Sequence changes in a minibinder for a TetR-like protein

The target is a tetracycline repressor-like C-terminal domain-containing protein from Streptosporangiales, and the sequence used here may cover just one domain.

Target sequence: MPAIAALRAFFTATMSQLTGNKAMVDLLAAGPPTNADLERCLSHLVRIGQEAVDRSRADRTLAPEVTAHDIAYQLLGLIRIAQLVPDGDPDAVGHQVDLALRGLAAR

Starting binder, 67 residues: MNLKDVLELFEVLYEILKKRYKRVIKELKKKNSKNFEEVDPEFKEALEKARKIVEKLEEEYEKEKKQ

The site is mostly helical, with hydrophobic target residues such as F10, L18, M24, L27 and L28 alongside the charged D37, R40 and R47. The binder meets it with two helices. All structures are computed, and every effect on binding is an estimate that no experiment has checked.

Each trial makes substitutions in the current lead, the best design so far. Residues belong to the binder unless marked as the target's.

1. What does N2→H/R23→K do in helix 1? N2 has no stable contact, and R23 only grazes target T34. Predicted binding is about the same, so the starting design stays. H2 brushes target A6 and K23 makes no lasting contact, apparently trading one marginal touch for another.

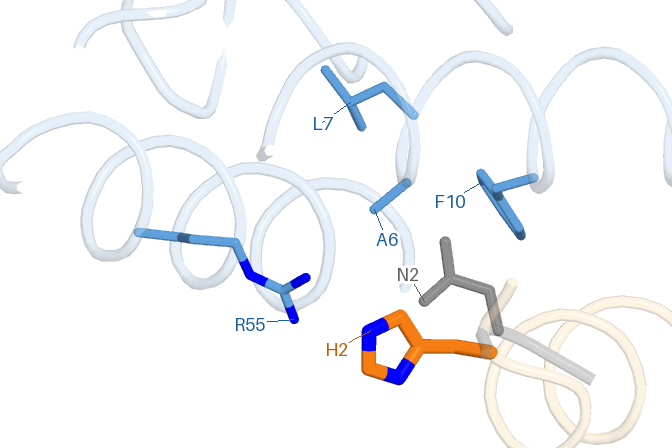
N2→H near target A6 and F10, with the old side chain in gray, the new one in orange and target residues in blue. Throughout, dashed lines are the polar contacts of just the one model drawn; the discussion ignores those that don't recur across predictions.

2. How does V6→T/K49→W fare? V6 in helix 1 rests against target F10, and K49 in helix 2 against target N21. The variant is expected to be a weaker binder and is dropped. It cannot be placed reliably on the target, so contacts offer no explanation, though polar threonine may suit the aromatic neighbor poorly.

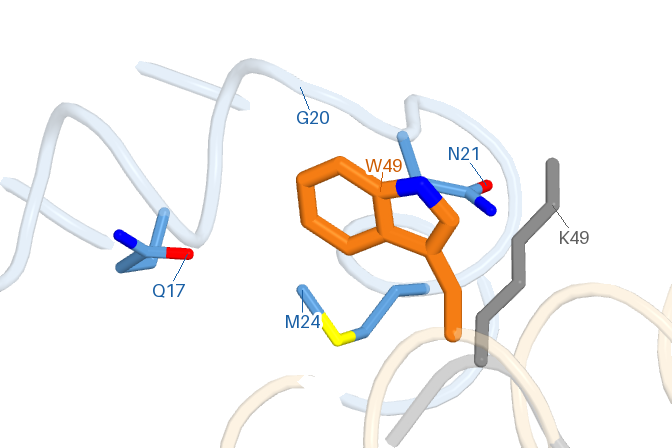
K49→W beside target Q17, G20, N21 and M24.

3. What about F10→L/V12→I/R20→H? Binder F10 touches target T14, Q17, L18 and M24, while V12 meets target R40 and C41. R20 hydrogen-bonds to the target backbone at L27, L28 and G31. A weaker binder is expected, and the current lead stands. The binding geometry is uncertain, and no single substitution can be blamed.

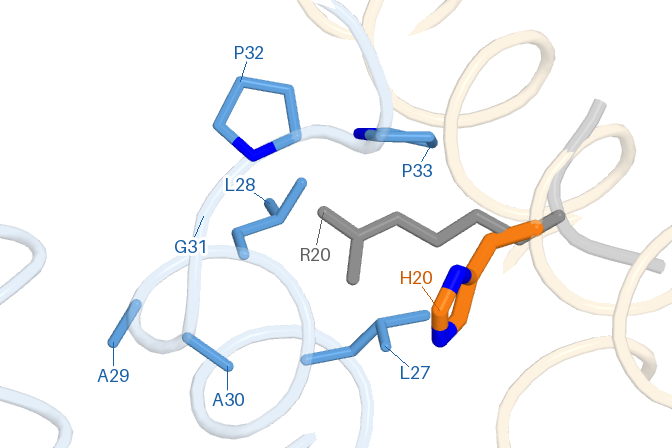
R20→H with the target stretch from L27 to P33.

4. Does reversing a charge with R20→E matter? Besides making those backbone hydrogen bonds, R20 leans on target L28. Expected binding hardly moves, and arginine stays. E20 only skims target L27, which suggests that the bonds add little or that a new packing contact between K19 and target D37 compensates.

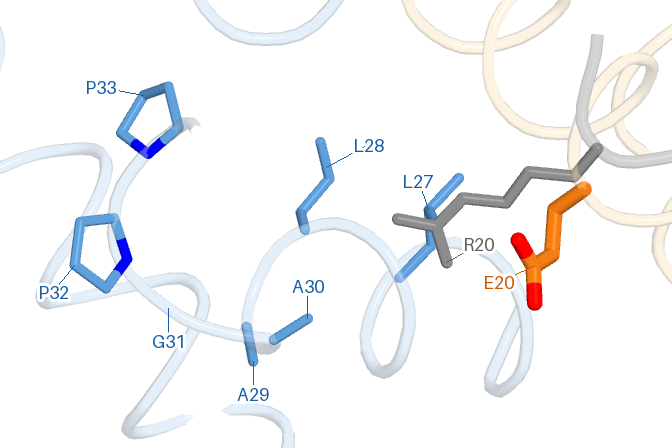
R20→E near target L27, L28 and G31.

5. What comes of adding a hydroxyl with F43→Y? F43, in helix 2, lies against target L27. This design is expected to be a stronger binder and becomes the current lead. Y43 touches the same leucine, so the contacts leave the gain unexplained.

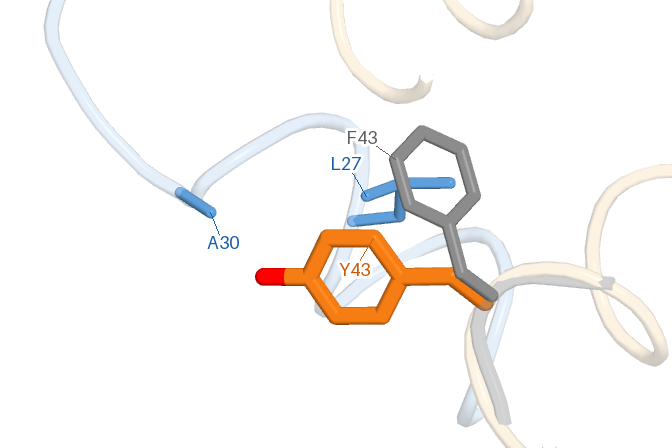
F43→Y beside target L27 and A30.

6. How does the interface respond to L17→Q? L17 sits in helix 1 against target M24, L27 and L28. The result is expected to be a far weaker binder and is discarded. No dependable bound arrangement emerges. Burying a polar amide among these hydrophobic side chains probably costs hydrogen bonds to water without replacing them.

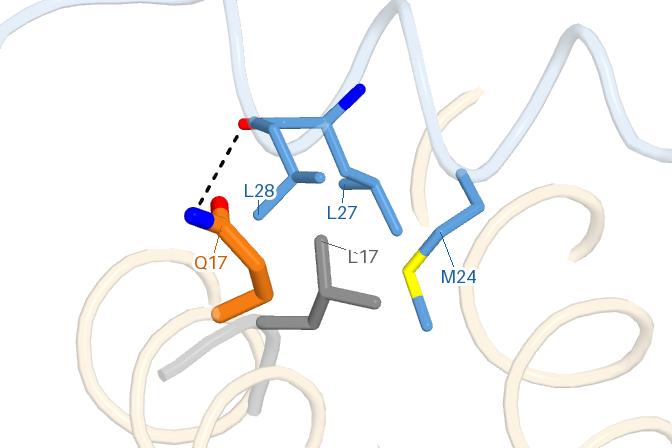
L17→Q with target M24, L27 and L28.

7. What happens with N2→I/V12→I? N2 has no regular partner, and V12 touches target R40 and C41. The pair is expected to make a stronger binder, and both are carried forward. I2 reaches target M1, A9 and F10, while I12 adds target H44 to the valine's contacts. Extra nonpolar packing at either position could be responsible.

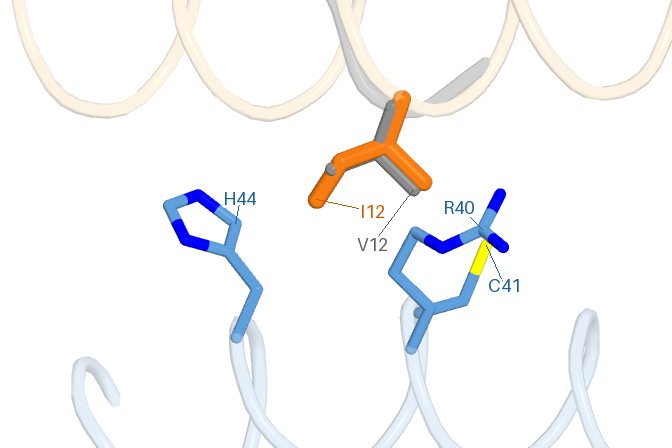
V12→I beside target R40, C41 and H44.

8. Where does L13→F/Y21→H/K49→F take the design? In the current lead, L13 just brushes target L28 and C41, Y21 has no stable contact, and K49 grazes target N21. A stronger binder is expected, so all three are kept. F13 nestles against target L18, M24, L28 and I79, and F49 covers target Q17, G20, N21 and M24. H21 stays out of contact, so the likely benefit is that the phenylalanines fill loosely packed space.

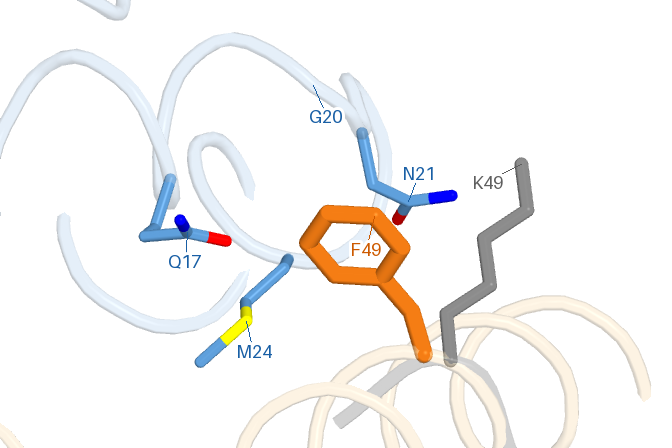
K49→F with target Q17, G20, N21 and M24.

9. What is the effect of F10→L/E42→K? Binder F10 spans target T14, Q17, L18 and M24. E42 touches target A23 and L27, close to the like charge of target D26. Predicted binding is essentially unchanged, and neither is adopted. K42 forms a salt bridge with target D26, while L10 retains only target Q17 and L18. Better charge pairing may offset lost packing.

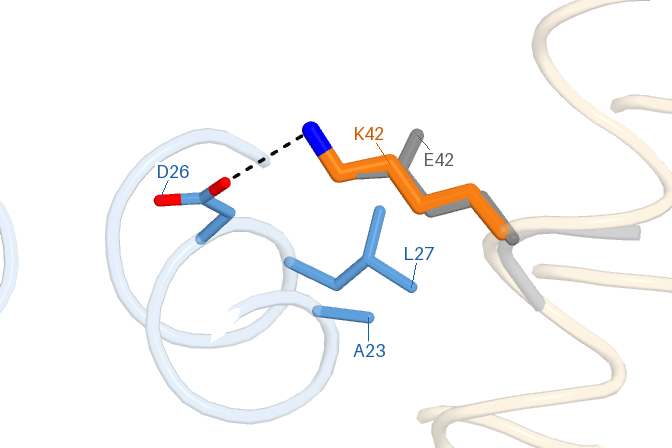
E42→K beside target A23, D26 and L27.

10. How does E45→R/A46→L play out in helix 2? E45 hydrogen-bonds to target N21 and touches target A23, and A46 sits against target A23 and M24. This variant is expected to be a much weaker binder and is set aside. R45 loses steady contact, although L46 adds target L27. The missing hydrogen bond, crowding by leucine, or both may be at fault.

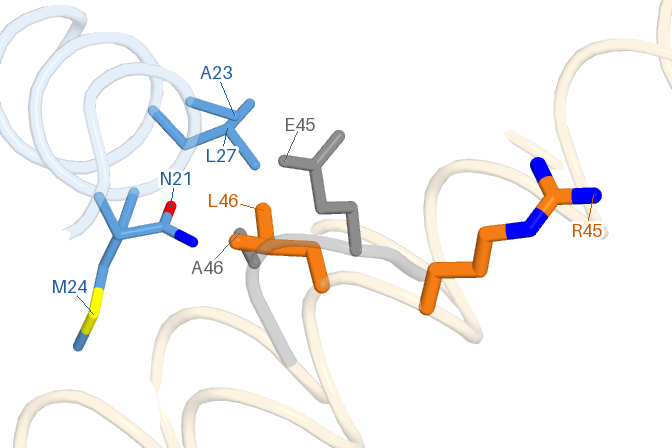
E45→R/A46→L with target N21, A23, M24 and L27.

11. What if F13→L/F49→K restores two original residues? F13 contacts target L18, M24, L28 and I79, and F49 lies over target Q17, G20, N21 and M24. The reversal is expected to give a weaker binder, so both rings stay. L13 reaches only target M24 and L28, and K49 scarcely meets target N21. Since H21 is still present, this supports the phenylalanines as a pair without separating them.

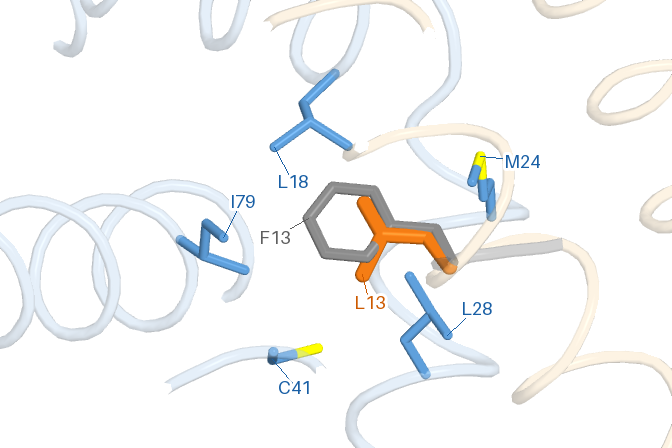
F13→L among target L18, M24, L28, C41 and I79.

12. What does M1→S/E42→I change? Binder M1 now has no consistent contact, while E42 rests on target A23 and L27 near target D26. The new design is expected to be a stronger binder and takes over as the current lead. S1 is also unengaged, and I42 presses against target L27. Removing charge repulsion while keeping nonpolar contact is a plausible reason, though serine could contribute.

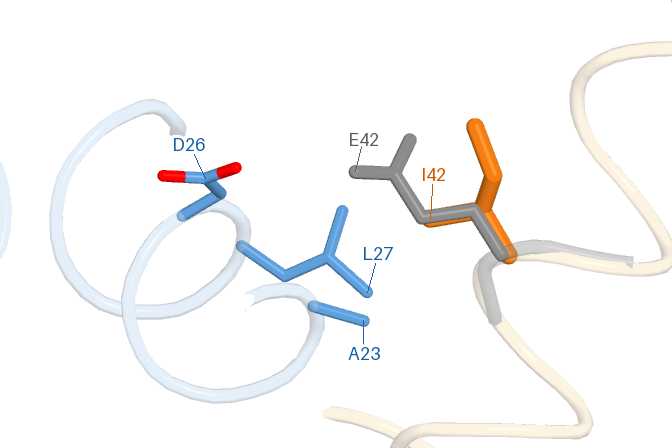
E42→I beside target A23, D26 and L27.

13. How does E45→H/A46→D/F49→D compare? E45 bonds to target N21, A46 meets target A23 and M24, and F49 covers the adjoining patch around target G20. The expectation is a weaker binder, and nothing is kept. H45 disengages, D46 holds only target A23, and D49 hardly reaches target N21. Carboxylates are costly to strip of water and probably suit this uncharged patch poorly, though the lost hydrogen bond may also count.

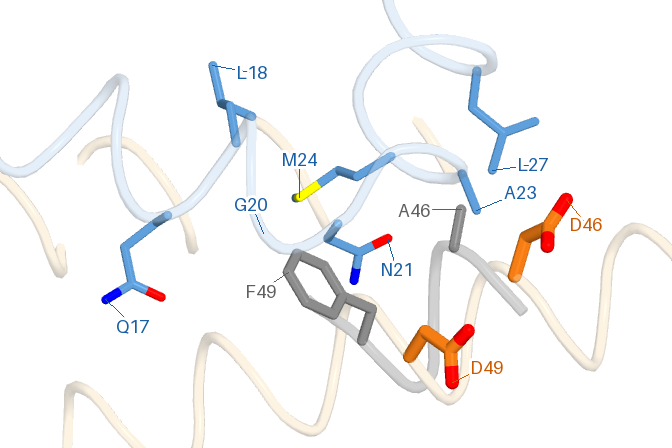
A46→D/F49→D near target Q17, G20, N21, A23 and M24.

14. What follows from A46→M/I53→T? A46 contacts target A23 and M24, and I53 touches target Q17. A far weaker binder is expected, leaving the current lead in place. M46 meets target L27 instead, and T53 hydrogen-bonds to target N21, while I42 and E45 lose their contacts. A long side chain at 46 may displace this part of helix 2, but its effect is not isolated.

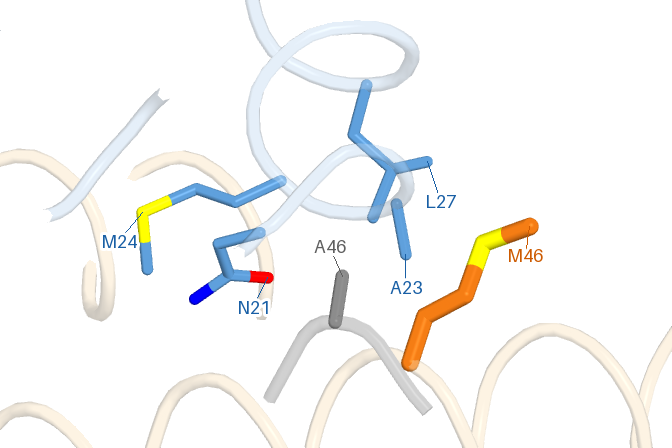
A46→M with target N21, A23, M24 and L27.

15. What does F49→Q do on its own? The ring lies across target Q17, G20, N21 and M24. The variant is expected to bind about equally well, and F49 is retained. Q49 touches target N21 and M24 and hydrogen-bonds to the target backbone at A23 and M24. Those bonds may make up for the reduced packing.

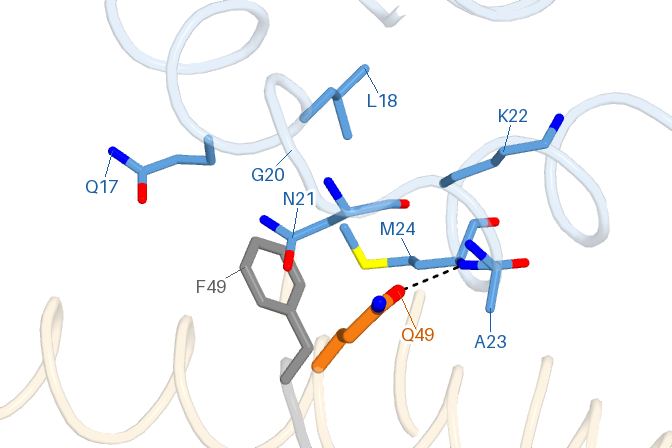
F49→Q near target Q17, N21, A23 and M24.

16. How does helix 1 take E8→W/I12→W? E8 touches target H44 and forms a salt bridge with target R47, while I12 meets target R40, C41 and H44. The design is expected to be a weaker binder and is not kept. W8 contacts target C41 and H44, and W12 reaches target P32, D37 and C41, bonding to the backbone of that aspartate. Losing E8's salt bridge and L9's packing against target H44 may outweigh these contacts and a new salt bridge from E15 to target R40.

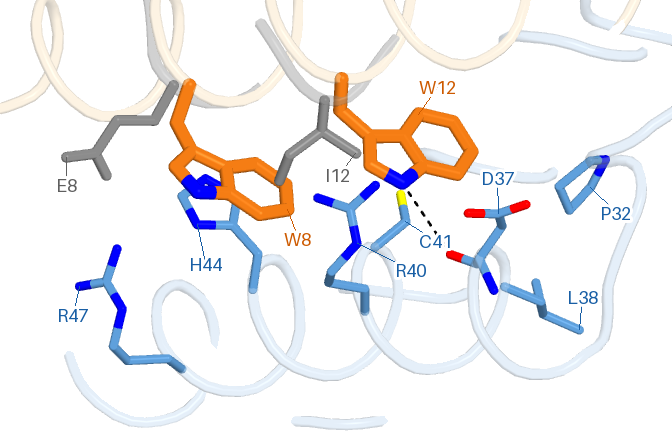
E8→W/I12→W with target P32, D37, R40, C41, H44 and R47.

The best design overall comes from trial 12. It carries M1→S/N2→I/V12→I/L13→F/Y21→H/E42→I/F43→Y/K49→F, has a confidently modeled interface, and is expected to be a far stronger binder than the starting design.

Final sequence: SILKDVLELFEIFYEILKKRHKRVIKELKKKNSKNFEEVDPIYKEALEFARKIVEKLEEEYEKEKKQ

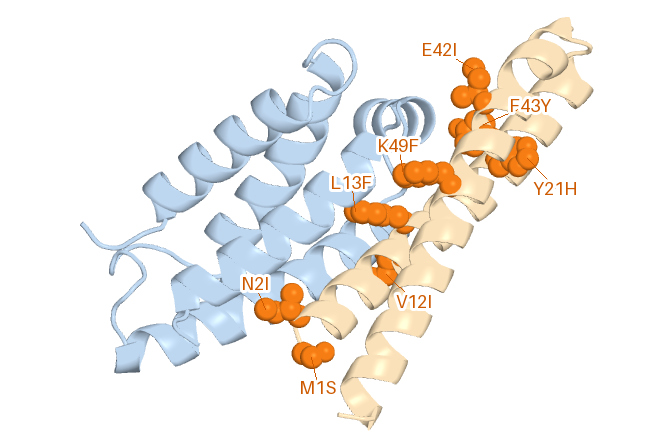
The final complex, with the target in pale blue, the binder in pale orange and side chains that differ from the start as orange spheres.

For this target, the predictions favor a hydrophobic face on helix 1, made of I2, V6, L9, F10, I12, F13 and L17. The clearest evidence is at 17, where glutamine alone sharply weakens predicted binding. Along this face, D5 and E8 pair with target R47 and K19 with target D37, although none of these salt bridges is tested alone. The backbone hydrogen bonds from R20 appear dispensable.

On helix 2, the predictions favor isoleucine at 42 and tyrosine at 43 against target L27, a glutamate at 45 that bonds to target N21, and a small alanine at 46. Position 49 accepts either phenylalanine for packing or glutamine for hydrogen bonding. The predictions argue against a polar residue at 17 and, less certainly because the substitutions come in groups, against bulk or charge at 46, aspartate at 49, and tryptophans at 8 and 12.